# Mutating a nanobody against Pseudomonas type II secretion system protein H

The target is type II secretion system protein H from Pseudomonas.

Target sequence: MMFALGVLSLLTHQGISAYSKFSDELYVGAVARELAQTLRGARNQAALRHQAVLVRPLEEDWGKGWRVVLEQDGERLQEHRLHRPLKIATTSYRVVRFSARGAPLGVGFVGTTLDICPRTTLDSRHQVVLSPSGRVSLRSDEGRRCAPD

Starting nanobody, numbered sequentially along the chain: QVQLVESGGGVVQTGDSLMLSCTVSGHISRIVSLGWFRQTPRKQREFVAAIVVRNGRTIYGNSVKGRFTVSRDNAKNMVYLRMNSLKPEDTAVYFCAVDTDSYYDGFGVGYFTYWGQGTQVTVSS

Modelled complex:
């Protein structure tokens, strides 16, 4: 009786832990892909509309989600709220801007990287990279981390 | 929670002066600029003036340059808009707004995170 309950408890704990890690990795990967698609779509919208477009964090926190708005009048084109909070860290910029021609940000833009991390580990295994040319790519560098809160 | 409260609106005559004020309360992690916008029923919200927190630089819309002055009281978290030589064209709802996200000095509506409810200014002929 006691050995059987101990073995069952250990197996249950290990199964829950493995499932939780797998679930987190899928979610972080999905968020990275969705953010990359949002950036590409925002660039396309800026070019099609001949108007500057912003992608900005919800409530000052990329980890809560983001929205796509026109720079001039604030019209919301898209909003994506994350149902599970993450840590999403940027290297240089709080807002991503595409000009009326689809060019990223302004004078002197050197690119930015958004690291996407679970809040528990803060390990960045998925990154969204916006180059100075406006190309959006997904990257899976290991060894990167988000800053703690 | 963040609140912006405008005051000082009202009905005035052409040529009069009016001063609007805005009190910013609540937690805001970073303020880049404080600005004023206005809106008439048929038009998009128009940029009026802003003041950059870091260096105190002021920026004005073309239609108000030389007539309006924006200023800030750092100690009281207040921003002011002094409006001189008012014209009927200045009739609008005036909104105070806070920009928290801009890394670059853009003043389009899309940059401003927090907004007041607005105060009506009416300029009679």
């Amino acid at each position: 009786m006691m050995f059987a309950l101990g073995v069952l408890s250990l197996l249950t704990h290990q199964g829950i832990s493995a499932y939780s890690k797998f679930s987190d990795e899928l979610y972080v990967g999905a968020v990275a892909r969705e953010l990359a698609q949002t950036l590409r779509g925002a660039r396309n919208q800026a070019a099609l509309r001949h108007q500057a477009v912003l992608v900005r964090p919800l409530e000052e926190d990329w980890g809560k989600g983001w929205r796509v708005v026109l720079e001039q009048d604030g019209e919301r084109l898209q909003e994506h709220r994350l149902h599970r909070p993450l840590k999403i860290a940027t290297t240089s910029y709080r807002v991503v801007r595409f000009s009326a021609r689809g060019a990223p940000l302004g004078v002197g833009f050197v690119g930015t990287t958004l690291d996407i991390c679970p809040r528990t580990t803060l390990d960045s295994r998925h990154q969204v990279v916006l180059s100075p040319s406006g190309r959006v790519s997904l990257r899976s560098d290991e060894g990167r981390r988000c800053a703690p809160d | 929670q963040v609140q912006l409260v405008e005051s000082g609106g009202g009905v005035v005559q052409t040529g009069d002066s009016l001063m609007l004020s805005c009190t910013v309360s609540g937690h805001i992690s970073r303020i880049v600029s404080l600005g004023w916008f206005r809106q008439t029923p048929r038009k998009q919200r128009e940029f009026v003036a802003a003041i950059v927190v870091r260096n105190g630089r002021t920026i004005y819309g073309n239609s108000v340059k030389g007539r309006f002055t924006v200023s800030r009281d750092n100690a009281k978290n207040m921003v002011y808009l002094r409006m001189n030589s008012l014209k009927p064209e200045d009739t609008a709802v005036y909104f105070c707004a806070v920009d928290t996200d801009s890394y670059y000095d853009g003043f389009g509506v899309g940059y401003f995170t927090y907004w007041g409810q607005g105060t009506q200014v009416t300029v009679s002929s």

All structures and effects on binding described here are computed predictions, not laboratory measurements.

## D101G and T113D

The first variant changes two residues in the nanobody's CDR3 loop. D101 forms a salt bridge with target R56 and rests against target V95, while T113 hydrogen-bonds to the same arginine.

With D101G and T113D, binding drops sharply in the model, and the starting design remains the running best. The variant has no reliable pose. An acid at 113 may sit badly near the target's acidic E60, but the two mutations cannot be judged separately.

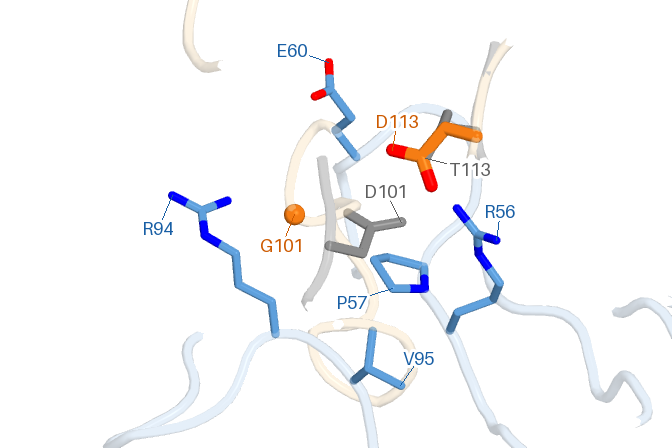
D101G and T113D laid onto the earlier pose near target R56, E60 and V95, with old side chains gray, new ones orange and target residues blue. The close-ups each come from a single predicted structure, whose polar contacts are dashed; a bond that most other predictions lack is treated as absent in the text.

## Y104P

In CDR3, Y104 lies against target R97 and hydrogen-bonds to it.

Under Y104P, the interface is predicted to become neither clearly stronger nor weaker, and the mutation is not kept. The proline touches target Y93 instead. Nanobody S29 loses its hydrogen bond to target E60, and nanobody V109 its contact with target G74. These contacts appear dispensable, or the new packing offsets them.

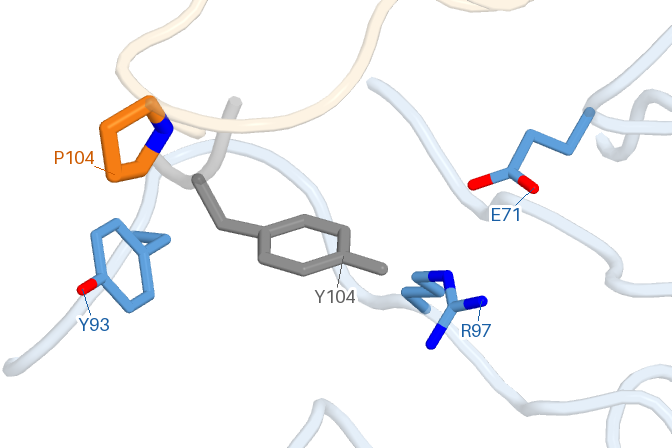
Y104P with target E71, Y93 and R97.

## R30K and G110A

R30, in CDR1, sits close to the like charge of target R94. G110, in CDR3, makes backbone hydrogen bonds to the side chain of target R56 and the backbone of target E71.

Compared with the running best, R30K with G110A is predicted to reduce affinity greatly, and the pair is discarded. No convincing complex emerges. Lysine keeps the positive charge, while alanine adds a methyl group where the two backbones meet, so G110A is the likelier cause.

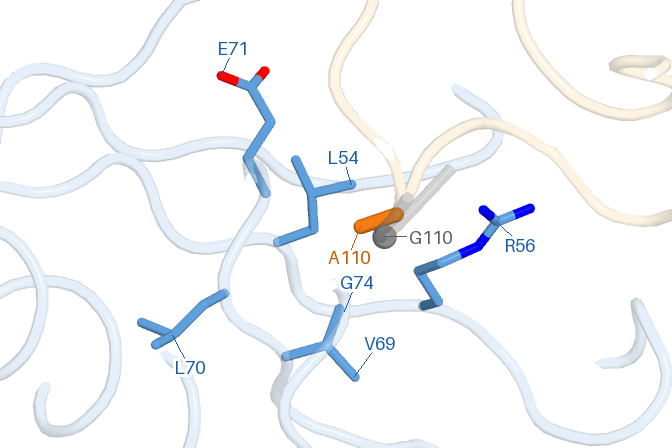
G110A among target L54, R56, V69, L70 and E71.

## D101E and G110A

This variant lengthens nanobody D101, the salt-bridge partner of target R56, and again puts alanine at G110, which bonds to target R56 and E71.

In silico, the pair should lower affinity substantially, so the running best stands. The pose is again uncertain. Glutamate preserves the charge at 101, and the recurrence of G110A adds to the suspicion that this site needs glycine's small size or backbone freedom.

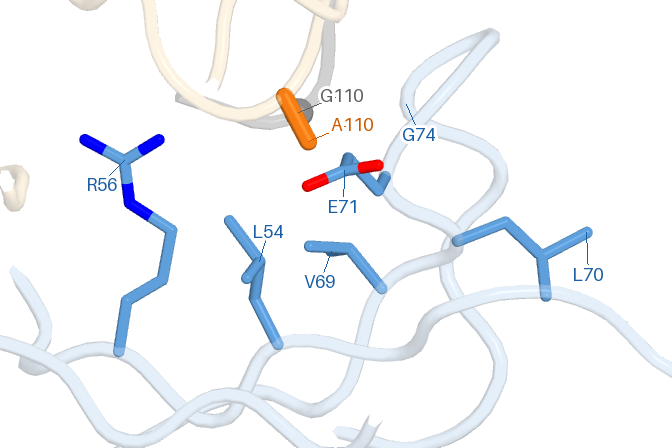
G110A beside target L54, R56 and E71.

## Y114N

Y114, at the end of CDR3, packs against target E60 and hydrogen-bonds to it.

Evaluating Y114N suggests much poorer binding in the model, and the tyrosine stays. The variant finds no dependable placement, and here a single mutation is responsible. Asparagine can form hydrogen bonds but is short and has no ring, so the tyrosine's bulk probably matters, either against target E60 or in supporting the loop.

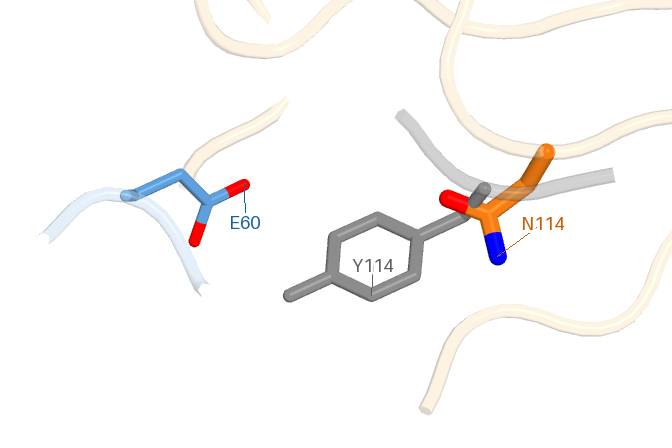
Y114N next to target E60.

## Y103V and G110N

Y103, in CDR3, leans on target Y93. G110 provides the backbone links to target R56 and E71.

When Y103V and G110N are tried, modelled binding falls steeply, and neither is retained. There is no trustworthy pose to inspect. Valine offers less surface and reach than tyrosine, and asparagine may crowd the glycine site. Either could account for the loss.

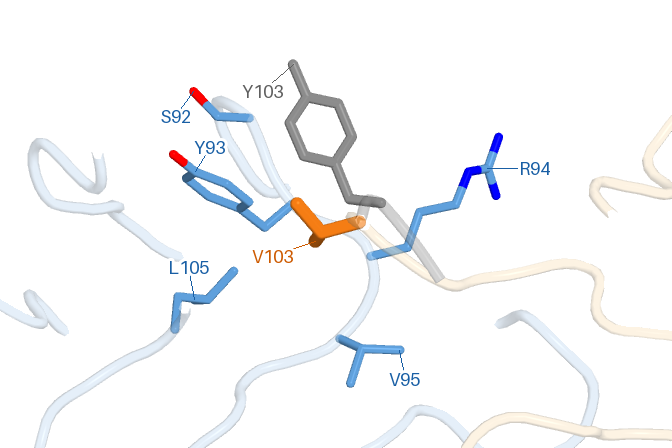
Y103V laid onto the earlier pose, with target Y93, R94, V95 and L105.

## G110A and F112E

Alanine again replaces G110, the backbone partner of target R56 and E71. Nearby in CDR3, F112 only grazes target R56 and becomes glutamate.

Under these mutations the interface is expected to weaken, though less severely than in the earlier G110A variants, and the running best is unchanged. With the pose unresolved, there are no contacts to explain the milder loss or to show whether the glutamate reaches target R56.

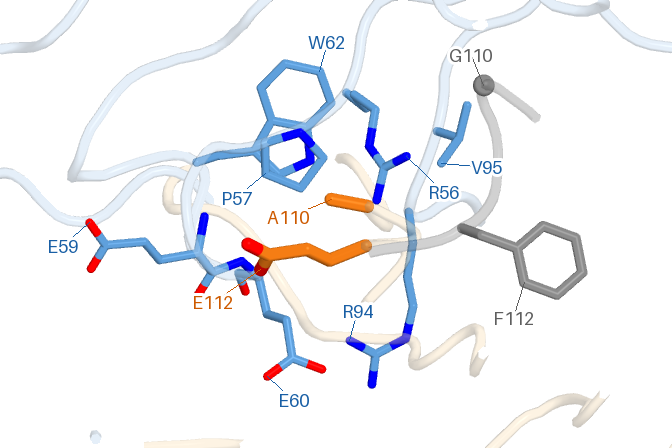
G110A and F112E laid onto the earlier pose, with target R56, E59, E60 and R94.

## G108H and T113E

G108, in CDR3, brushes target E71 and Q72. T113 hydrogen-bonds to target R56.

Relative to the running best, G108H with T113E is predicted to cut affinity sharply, and both are dropped. The model cannot place the variant with confidence. This second acid at 113 fits the idea that negative charge is unwelcome there, although histidine could equally disturb the loop at 108.

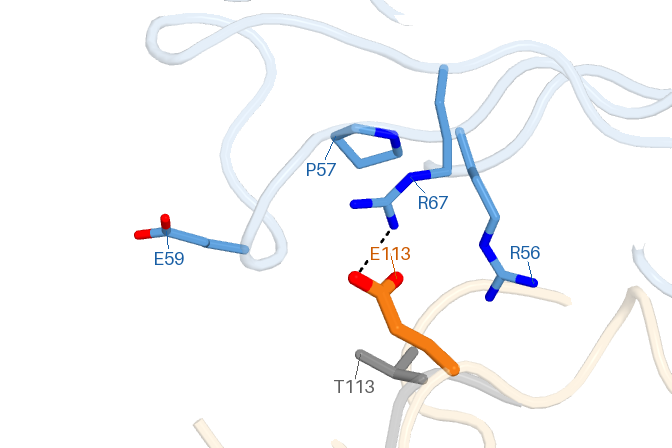
T113E near target R56, E59 and R67.

## S102G and Y111F

Both sites are in CDR3. S102 has no lasting contact with the target. Y111 packs against target L54 and E71, hydrogen-bonds to E71, and uses its backbone to bond to target R56.

In silico, S102G with Y111F should raise affinity, and this variant becomes the running best. G102 still makes no steady contact. F111 loses the hydrogen bond to target E71, keeps its other contacts and now also packs against target R97.

Elsewhere, nanobody Y103 gains a hydrogen bond to the backbone of target V95, and nanobody D105 a salt bridge with target R97. Nanobody S29 loses its bond to target E60, and nanobody Y104 its packing on R97. A less polar ring may fit better beside target L54, or the glycine may let the loop settle. The pair shares the credit.

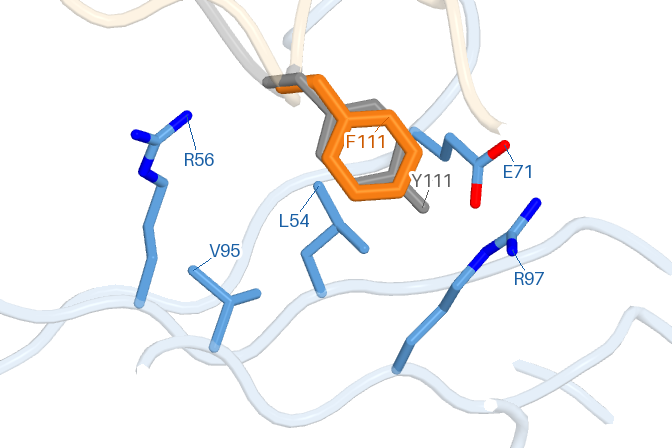
Y111F among target L54, R56, E71, V95 and R97.

## T113V

In the new running best, nanobody T113 hydrogen-bonds to target R56 and rests against target E60. Valine has nearly the same shape, with a methyl in place of the hydroxyl.

The prediction for T113V suggests better binding, and it is carried forward. V113 makes only glancing contact with target R56, while nanobody Y103 gains a hydrogen bond to the backbone of target L105. The threonine's hydrogen bond is evidently not required. The local contacts do not explain the gain, which may come from a shift in the loop.

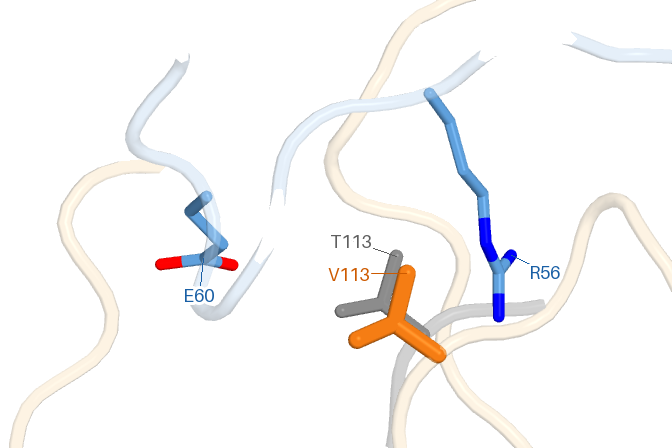
T113V with target R56 and E60.

## N55D and D101G

N55, in CDR2, has no stable contact with the target. Nanobody D101 now forms its salt bridge with target R94 and still packs against target V95.

With N55D and D101G, binding rises in the model, and both join the running best. D55 makes no steady contact either, G101 just skims target R94 and V95, and nanobody Y114 loses its hydrogen bond to target E60.

These contacts do not account for the improvement, and neither mutation is isolated. D101G also appeared in the first variant, so that loss may have come from T113D or from the different surrounding sequence.

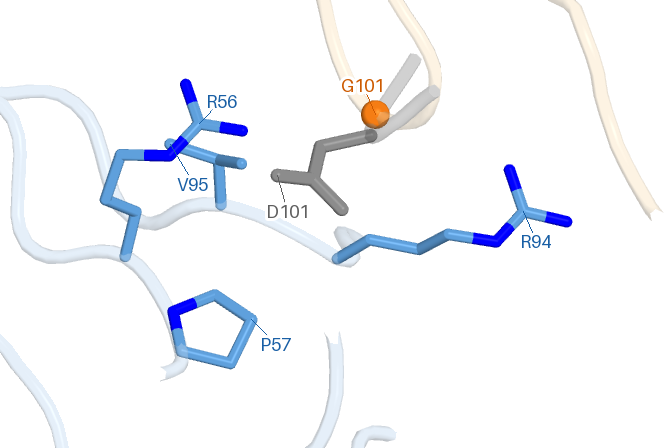
D101G near target R56, R94 and V95.

## Y103I and D105W

Nanobody Y103 now packs against target Y93, V95, R97 and G106 and hydrogen-bonds to the backbone of V95. Nanobody D105, also in CDR3, forms the salt bridge with target R97.

Under Y103I and D105W, the interface is predicted to become much weaker, and the pair is set aside. I103 touches only target Y93, and W105 makes slight contact with target L105 and G106. Nanobody F111 loses its packing on target R97, though nanobody Y114 regains its bond to target E60. The likely cost is the loss of the network around target V95 and R97, which extra hydrophobic bulk does not replace.

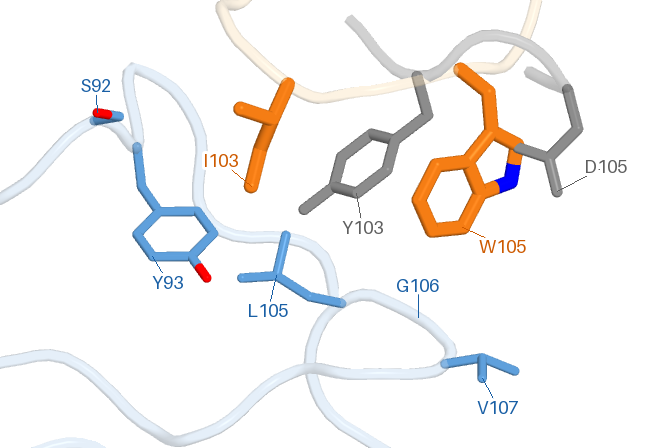
Y103I and D105W near target Y93, L105 and G106, with the old nanobody laid onto the new pose.

## V109L and G110K

V109, in CDR3, pairs its backbone with those of target E71 and Q72 and packs against target Q72 and D73. Its neighbor G110 bonds to target R56 and E71.

Compared with the running best, V109L with G110K is expected to reduce affinity heavily, and neither is adopted. No credible pose results. Lysine might seem to suit the acidic target E71, but this segment binds largely through its backbone, and larger side chains probably disrupt that close approach.

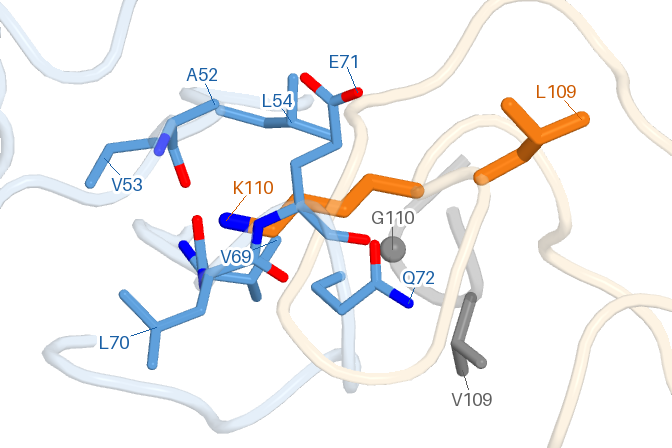
V109L and G110K laid onto the earlier pose, with target L54, L70, E71 and Q72.

## R30P and F112I

Nanobody R30 still sits near the positive charge of target R94, and nanobody F112 is in marginal contact with target R56.

In silico, R30P with F112I should lower affinity markedly, so the running best holds. The placement is uncertain, and the old contacts do not explain so large a loss. Proline may distort CDR1, or the phenylalanine may support CDR3 from within.

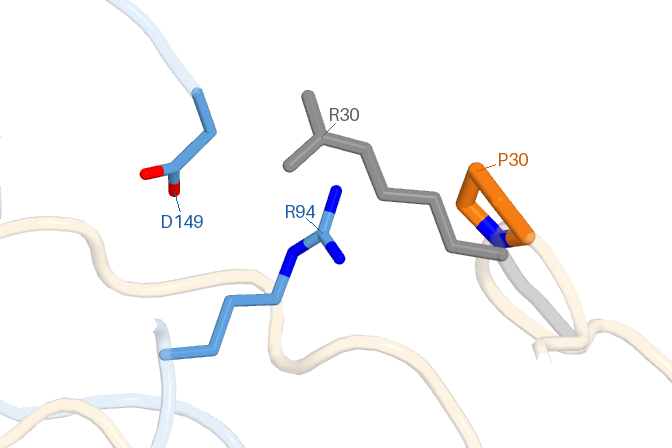
R30P laid onto the earlier pose, with target R94 and D149.

## T100S and Y103D

T100, in CDR3, hydrogen-bonds to target E60 and packs against it. Nanobody Y103 spans target Y93, V95, R97 and G106.

Modelling T100S with Y103D suggests far poorer binding, and the variant is dropped. It has no well-defined pose. Serine keeps the hydroxyl at 100, whereas aspartate swaps a broad ring for a small charged group, so Y103D is the more plausible cause.

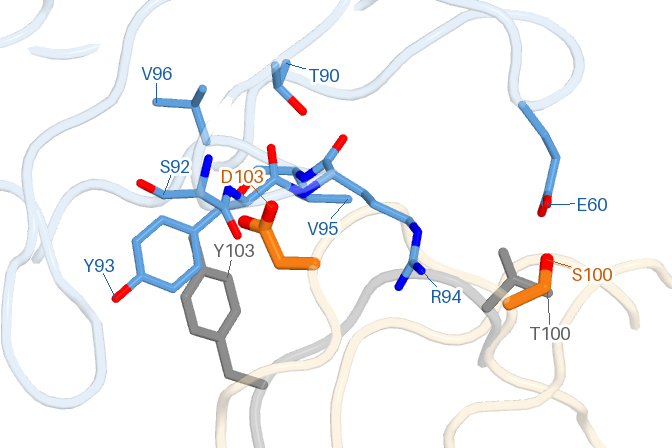
T100S and Y103D laid onto the earlier pose, with target E60, Y93, R94 and V95.

## I31R

I31, in CDR1, makes no consistent contact with the target.

When I31R is tried, predicted binding drops steeply, and the isoleucine stays. The model settles on no reliable complex. Arginine may add repulsion near target R94, or remove hydrophobic packing within the nanobody. A residue can matter without touching the target.

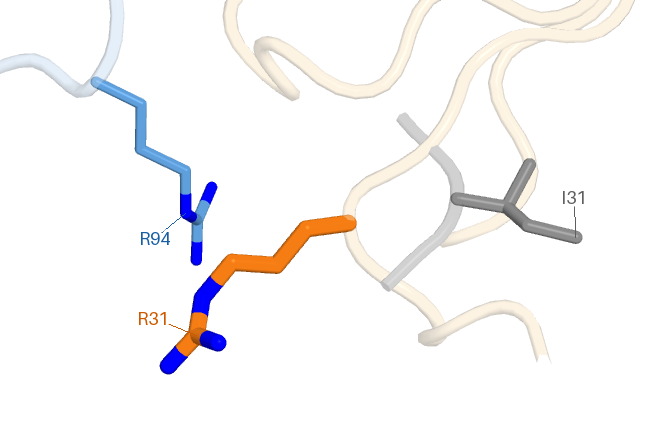
I31R laid onto the earlier pose, with target R94.

## R30S and G110V

This variant removes the charge of nanobody R30, near target R94, and puts a branched side chain at G110, which bonds to target R56 and E71.

Under R30S and G110V, the modelled interface becomes much weaker, and neither is kept. The pose is once more undetermined. Any relief of repulsion at 30 may be masked by the valine, which would fit the other replacements of G110.

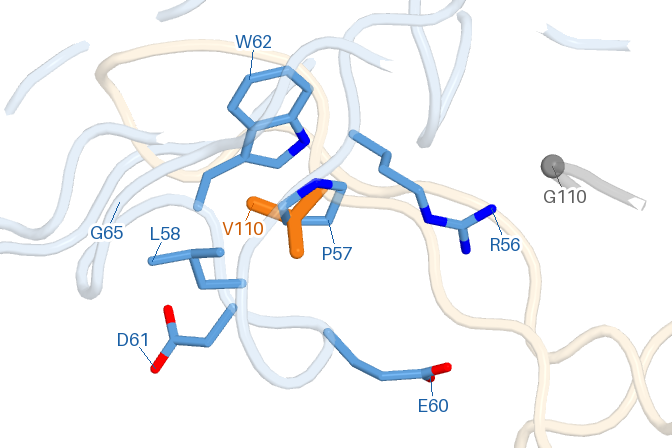
G110V laid onto the earlier pose, with target R56, L58, E60 and W62.

## T100V and Y103R

Nanobody T100 packs and hydrogen-bonds against target E60. Nanobody Y103 covers the patch around target V95 and bonds to its backbone.

Against the running best, T100V with Y103R is predicted to reduce affinity greatly, and the pair is not retained. V100 keeps the packing on target E60 but loses that hydrogen bond, and its backbone now bonds to target R94. R103 touches only target Y93. Nanobody Y104 gains contact with target L105 and G106, but nanobody D105 loses its salt bridge with target R97. Arginine probably fits poorly between target R94 and R97, though the missing hydroxyl at 100 may contribute.

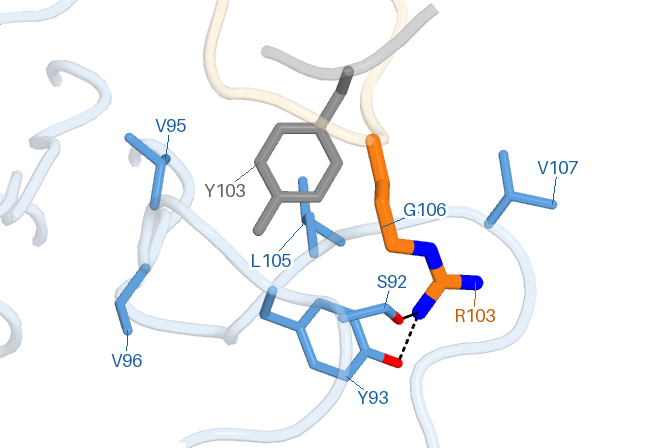
Y103R with target Y93, V95, L105 and G106.

## The best design

The best design carries N55D, D101G, S102G, Y111F and T113V. It is predicted to bind far better than the starting nanobody, with a confidently modelled interface.

Final sequence: QVQLVESGGGVVQTGDSLMLSCTVSGHISRIVSLGWFRQTPRKQREFVAAIVVRDGRTIYGNSVKGRFTVSRDNAKNMVYLRMNSLKPEDTAVYFCAVDTGGYYDGFGVGFFVYWGQGTQVTVSS

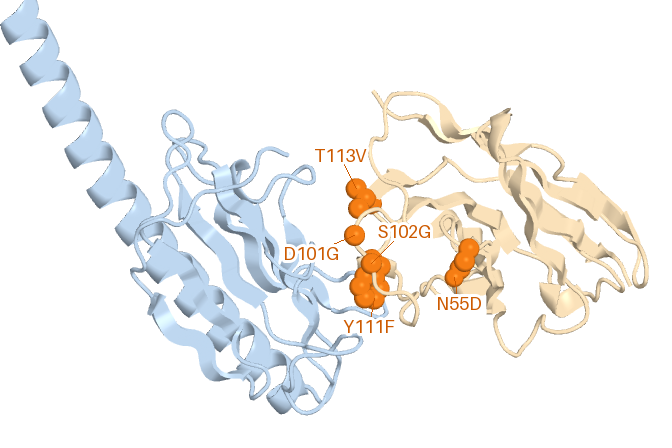
The final complex, with the target pale blue, the nanobody pale orange and the side chains that differ from the start as orange spheres.

## What this target wants from a binder

The predictions favor an interface carried by CDR3. Nanobody V109 and G110 pair backbone to backbone with the target loop at E71 and Q72, while the backbones of G110 and F111 engage target R56. Position 110 appears to need glycine: every variant replacing it fares worse, although each also carries another mutation.

Aromatic side chains are favored at three nanobody positions. Phenylalanine at 111 packs against target L54, E71 and R97. Tyrosine at 103 covers target Y93, V95, R97 and G106 and bonds to the backbone of V95. Tyrosine at 114 rests on target E60. Among the polar contacts, the predictions support keeping threonine at 100 for target E60 and aspartate at 105 for target R97, though neither is tested alone.

Other polar contacts appear expendable. Valine is preferred over threonine at nanobody position 113, the best design has no salt bridge at 101, and proline at 104 is tolerated in the starting design.

The predictions argue most directly against asparagine at 114 and arginine at 31. On the weaker evidence of paired mutations, they also favor avoiding acids at 113, non-aromatic replacements at 103 and any side chain at 110.